# Varying a two-helix minibinder against Tim13

The target is Tim13, a mitochondrial import inner membrane translocase subunit from Aspergillus fumigatus.

Target sequence: MAIWGSSSSNTASSGEADIKTHLMNQVRQEAAVTNARNLIGKVNEHCFEACIPNPGTSLSSAEHTCLSQCMEKYISFWNAVSRGYIARLANERKAYGGGALDASFVQSGESSL

Starting binder, 67 residues: NKTKEELIRAEYFEAFFEELGQKLQRILDELAEELENSSSSEKKEEIRMIMELWESLKEALEDWRAQ

This is the structural model for those sequences.
């Protein structure tokens, strides 16, 4: 029973950063189908490289589990990004409706201390 | 080995599509529950906007598979 805590410490950091950037762009661009398809392709390629370093003739059980965990990571990231984006849009509408208040001054939208 | 790699890539493609599709649907189901449980019309609208983003991603997955 192997522990699947294989840390992807820095191995996928540049590829992961590129995927995260594409997730953020999709949210900002209202989920255009072309951008979403590019995102899916990048996740597909990344998870293949991360989970199947030595391709056999079929997927092993461990490779299948790795794929599931790899996808769950990006789904969780997308969930957080999409909720943050929508919250920012809602906050900007309140700021404009409230007159001269500047949203950048009123709230820090980043840190979750 | 090209043939070996071609076989596993085809299997991987199908597994990826099926698993990601199931995960996207689970997220949409959870958002639908959150929408039903929300009492604020402002919060409901935020949830609907989030659901639209996820629906668009699910549609893109189906398009990606059909290429």
């Amino acid at each position: 029973m192997a522990i699947w805590g294989s840390s992807s410490s820095n191995t996928a950091s540049s590829g992961e950063a590129d995927i995260k950037t594409h997730l953020m762009n999709q949210v900002r661009q209202e989920a255009a189908v072309t951008n979403a398809r590019n995102l899916i392709g990048k996740v597909n390629e990344h998870c293949f490289e991360a989970c199947i370093p030595n391709p056999g003739t079929s997927l092993s059980s461990a490779e299948h589990t790795c794929l599931s965990q790899c996808m769950e990571k990006y789904i969780s990231f997308w969930n957080a990004v999409s909720r943050g984006y929508i919250a920012r849009l809602a906050n900007e509408r309140k700021a404009y409706g409230g007159g001269a208040l500047d949203a950048s001054f009123v709230q820090s939208g980043e840190s979750s201390l | 080995n090209k043939t070996k790699e071609e076989l596993i890539r085809a299997e991987y493609f199908e597994a990826f599509f099926e698993e990601l599709g199931q995960k996207l649907q689970r997220i949409l189901d959870e958002l639908a529950e959150e929408l039903e449980n929300s009492s604020s019309s402002e919060k409901k609208e935020e949830i609907r906007m989030i659901m639209e983003l996820w629906e668009s991603l699910k549609e893109a997955l189906e398009d990606w598979r059909a290429q």

The site spans two helical stretches of the target, roughly Q29 to F48 and E63 to K94, and the loop between them. All structures and binding outcomes here are computed predictions, and none comes from an experiment.

Each step mutates the parent sequence, meaning the best binder so far, and is compared with it. Mutations always refer to binder residues.

## 1. L20->M and M49->Q

L20, in helix 1, rests against target M71 and I75, while M49, in helix 2, touches target I86. The variant is predicted to bind about as well as the parent sequence, which stays. Both new side chains keep the same partners, which may explain why little changes.

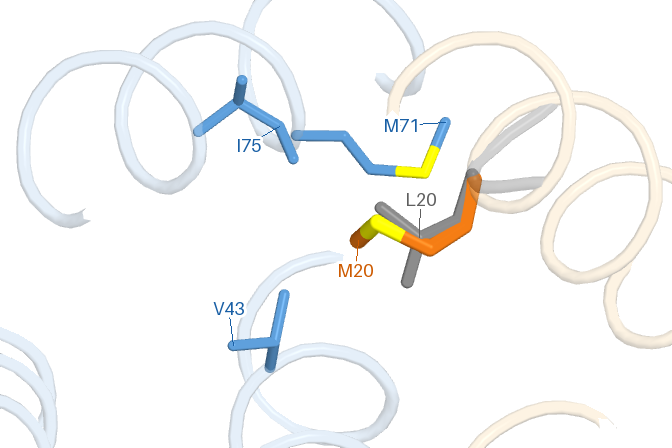
L20->M beside target V43, M71 and I75, with the old side chain gray, the new one orange and target residues blue. Here and below, any dashes link polar atoms that lie close in one sampled model; a bond that most other predictions lack is treated as absent in the text.

## 2. E11->D and E19->Q

In helix 1, E11 lies against target S58 and L59 and hydrogen-bonds to the L59 backbone. E19 hydrogen-bonds to target H64 and touches M71. Predicted binding is essentially unchanged, so neither mutation is kept. The shorter D11 preserves the loop contacts, and Q19 adds backbone hydrogen bonds to target H64 and S68 without evident benefit.

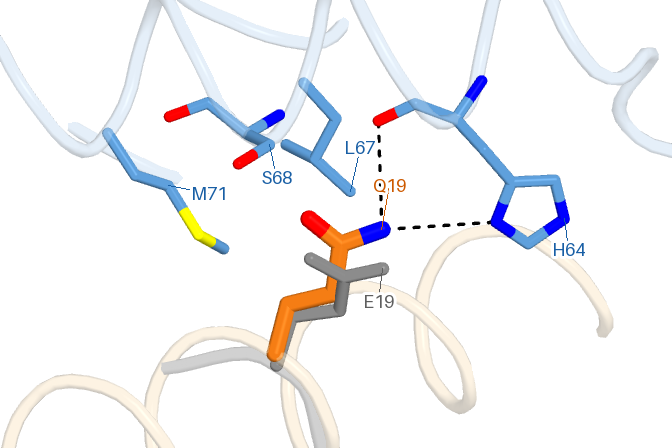
E19->Q with target H64, L67, S68 and M71.

## 3. W54->T and L57->V

In helix 2, W54 sits against target I75, W78 and N79, and L57 against target I40 and W78. This pair is predicted to bind worse and is dropped. T54 only grazes target W78, while V57 touches target A36 and W78. Shrinking both side chains probably leaves this hydrophobic surface poorly covered.

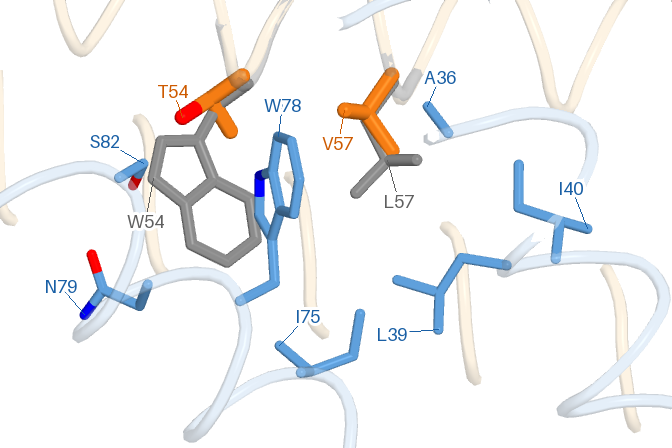
W54->T and L57->V among target A36, I40, I75, W78 and N79.

## 4. I8->W and R26->T

In helix 1, I8 meets the target loop at P55, G56, S58 and L59, and R26 forms a salt bridge with target E72. Predicted binding worsens, and the parent sequence stands. W8 spreads onto target F48, I52 and T57, but T26 makes no lasting contact. Either the lost charge pair or extra bulk at the loop could be responsible.

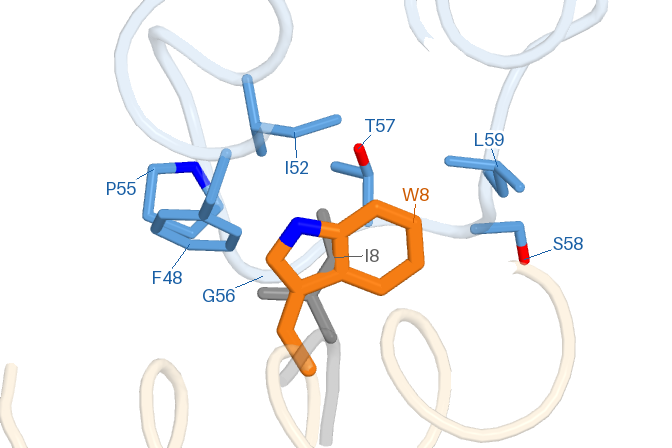
I8->W with target F48, I52 and P55 through L59.

## 5. E11->D and L20->M

E11 contacts target S58 and L59, and L20 contacts target M71 and I75. The combination is predicted to bind slightly better and becomes the parent sequence. D11 keeps the backbone hydrogen bond to target L59, and the flexible M20 also reaches target V43, perhaps fitting more snugly. Each mutation appeared earlier in a neutral pair, so neither earns the credit alone.

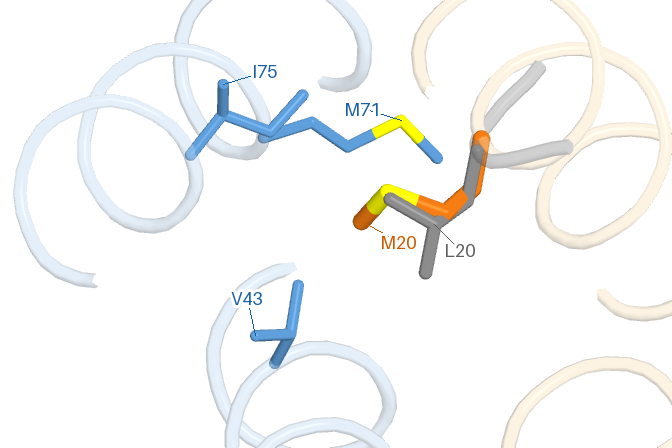
L20->M with target V43, M71 and I75.

## 6. L7->R and E19->Q

L7, early in helix 1, leans on target T57, while E19 engages target H64 and M71. The result is predicted to bind worse and is set aside. R7 hardly reaches target T57, Q19 bonds to the target backbone at H64 and S68, and binder D11 loses its hydrogen bond to the loop. Since Q19 was tolerated in step 2, disturbance by R7 is a plausible cause.

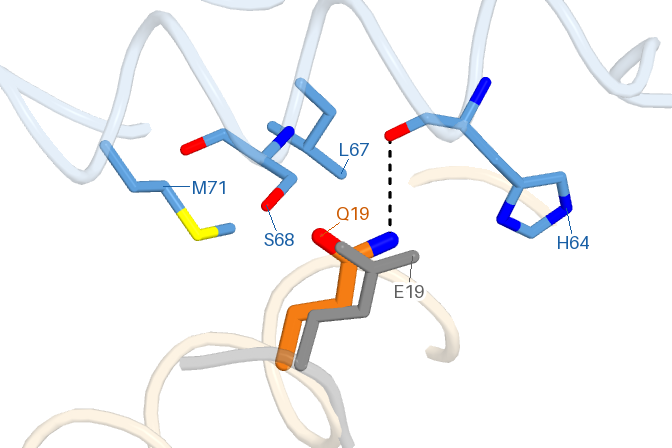
E19->Q near target H64, L67, S68 and M71.

## 7. Y12->F and I27->A

In helix 1, Y12 nestles among target N44, C47, F48, I52, L59 and L67, hydrogen-bonding to the backbone of N44 and F48. I27 just brushes target I75. The variant is predicted to bind slightly worse and is not kept. F12 retains the ring contacts without those hydrogen bonds, and A27 has no stable partner. The missing hydroxyl likely matters, though A27 may contribute.

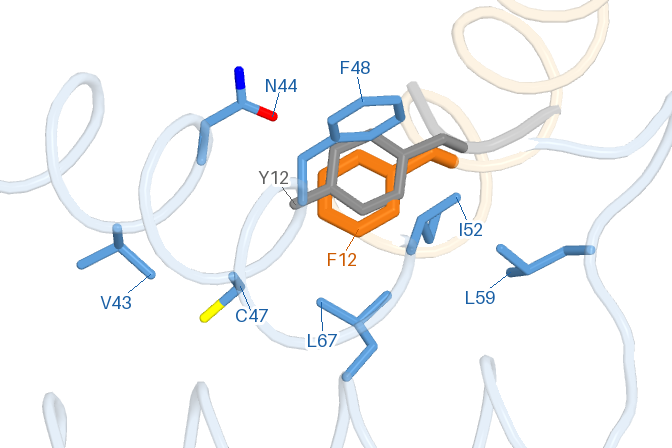
Y12->F amid target N44, C47, F48, I52, L59 and L67.

## 8. R9->Y and M49->W

R9, in helix 1, touches target F48, and M49 touches target I86. Predicted binding is slightly better, so both mutations join the parent sequence. Y9 stays against target F48, and W49 covers target L89 as well as I86. Aromatic rings may suit these hydrophobic patches, although their separate effects are unknown.

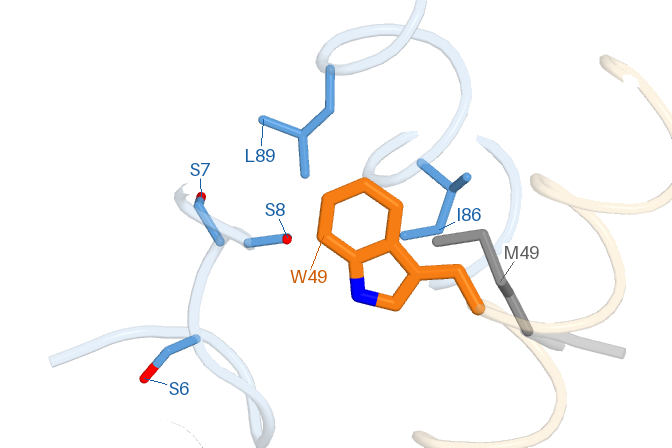
M49->W with target I86, L89 and S6 through S8.

## 9. E19->Q and A60->V

E19 now hydrogen-bonds to target S68 and touches M71. A60, in helix 2, faces target A36 and R37. This variant is predicted to bind worse, leaving the parent sequence unchanged. Q19 again bonds to the target backbone, and V60 extends to target I40. The branched valine may crowd a close approach between helices, even as it adds contact.

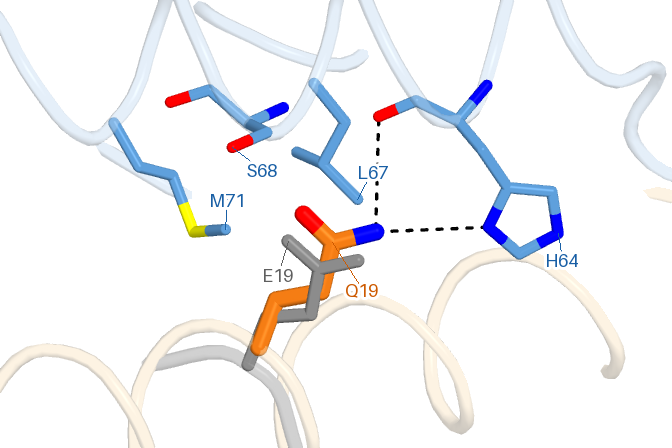
E19->Q alongside target H64, L67, S68 and M71.

## 10. D11->L and W49->M

D11 touches target S58 and bonds to the L59 backbone, while W49 lies over target I86 and L89. Predicted binding holds about level, and the parent sequence is retained. L11 only skims the loop, and M49 touches just target I86. Neither that hydrogen bond nor the larger ring appears essential.

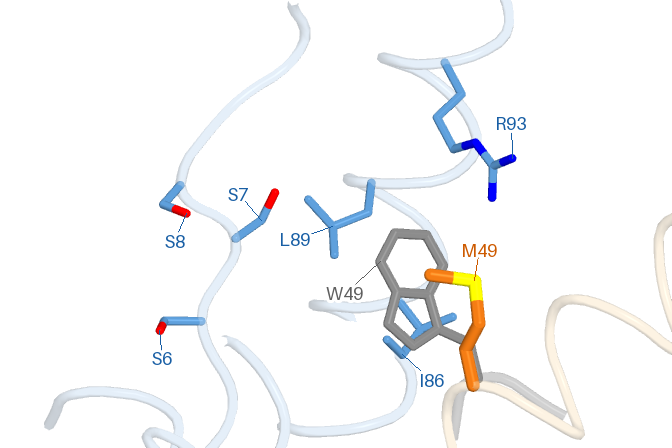
W49->M with target I86, L89, R93 and S6 through S8.

## 11. F13->L and S56->I

F13, in helix 1, makes marginal contact with target N44. S56, in helix 2, sits against target A32 and V33. The new design is predicted to bind better and takes over as parent sequence. Both replacements keep the same partners, so the contacts alone do not explain the gain. Isoleucine may match the nonpolar patch better than serine, but L13 could also contribute.

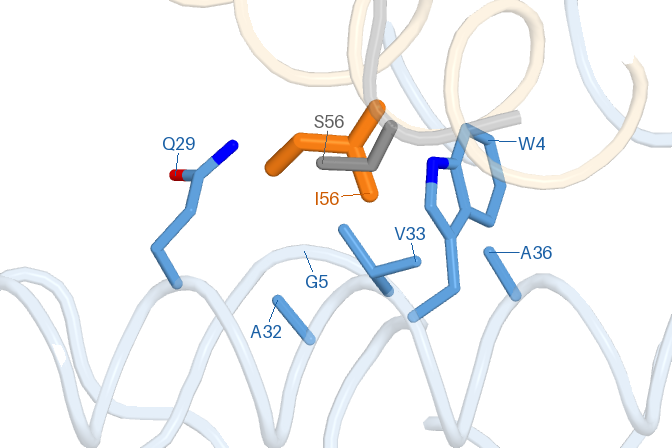
S56->I with target W4, G5, Q29, A32, V33 and A36.

## 12. F16->H and W64->M

F16, in helix 1, is surrounded by target I40, V43, N44, L67 and M71. W64, late in helix 2, covers target R37, I40, G41 and N44. The pair is predicted to bind far worse and is discarded. H16 loses target I40 and L67, and M64 loses target G41 and N44. A polar ring in a hydrophobic pocket and the removal of a broad aromatic face could both be costly.

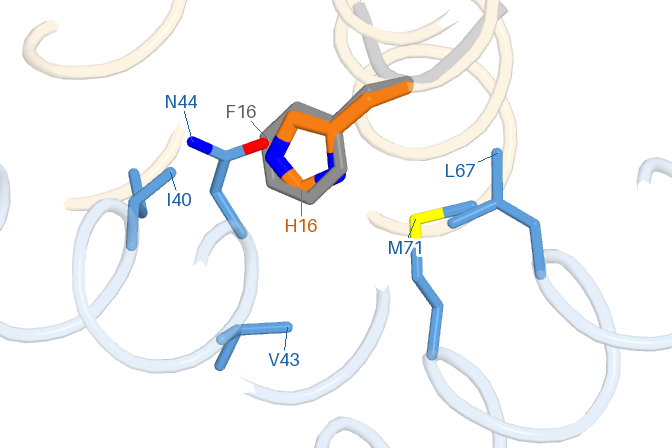
F16->H among target I40, V43, N44, L67 and M71.

## 13. Y9->R and A60->V

Y9 touches target F48 and now hydrogen-bonds to target N44, while A60 faces target A36 and R37. Predicted binding is slightly worse, so the parent sequence stays. R9 keeps the F48 contact without the hydrogen bond, and V60 again reaches target I40. Both variants carrying V60 have lost ground, which suggests a preference for alanine without isolating it.

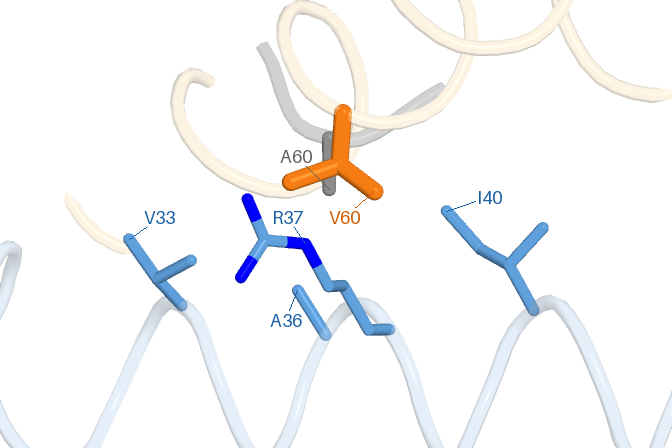
A60->V beside target V33, A36, R37 and I40.

## 14. E46->V and W64->M

Toward opposite ends of helix 2, E46 meets target I86 and A90, and W64 meets target R37, I40, G41 and N44. This design is predicted to bind far worse and is dropped. Its placement on the target is too uncertain to interpret new contacts. Sharing W64->M with step 12 points to the tryptophan's importance, though each variant carries another mutation.

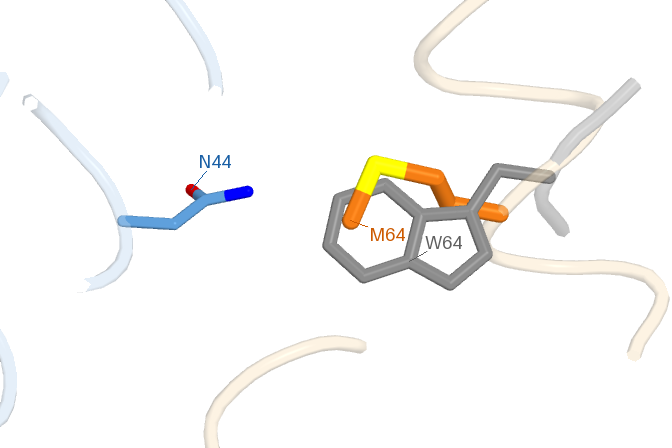
W64->M near target N44, with the old binder overlaid on the new pose.

## 15. E19->L and I56->N

E19 lies against target H64 and M71, and I56 against target A32 and V33. The variant is predicted to bind much like the parent sequence and does not replace it. L19 adds target L67 and S68, while N56 keeps target V33 and hydrogen-bonds to target Q29. Both positions may tolerate varied chemistry, or the effects may cancel.

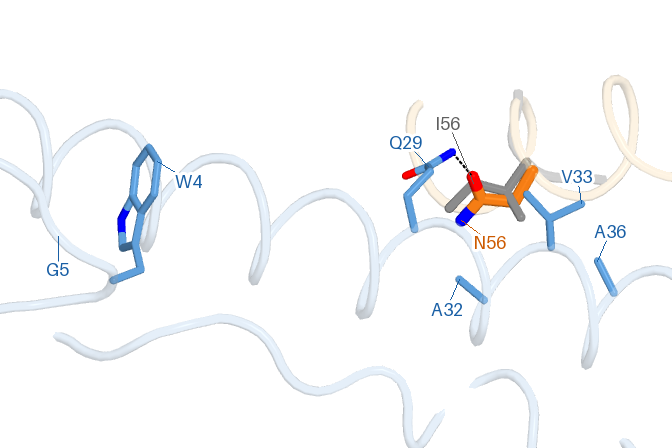
I56->N with target W4, G5, Q29, A32, V33 and A36.

## The resulting design

The best design comes from step 11 and is predicted to bind far better than the start, with a confidently modelled interface. It carries R9->Y, E11->D, F13->L, L20->M, M49->W and S56->I.

Final sequence: NKTKEELIYADYLEAFFEEMGQKLQRILDELAEELENSSSSEKKEEIRWIMELWEILKEALEDWRAQ

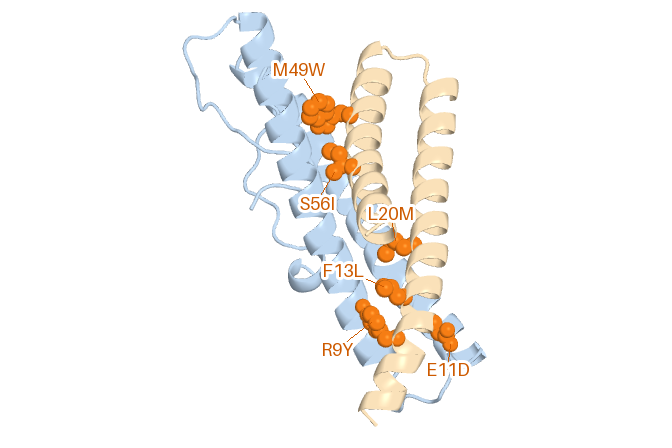
The final complex, with the target pale blue, the binder pale orange and side chains that differ from the start as orange spheres.

## What Tim13 wants from a binder

The predictions favor large hydrophobic side chains along both binder helices, although paired mutations make each assignment an inference. Binder F16 and W64, around target I40 and N44, appear most important. Binder W54 and L57 supply bulk around target W78, and binder Y12 combines ring contacts with hydrogen bonds to the target backbone.

Around this core, the favored binder pairs are D11 with M20, Y9 with W49 and, most clearly, L13 with I56. Binder positions 11, 19 and 49 seem comparatively tolerant.

The predictions argue against shrinking the core side chains or making them polar. More tentatively, they favor keeping binder A60 small, L7 and I8 aliphatic, and R26 positively charged near target E72.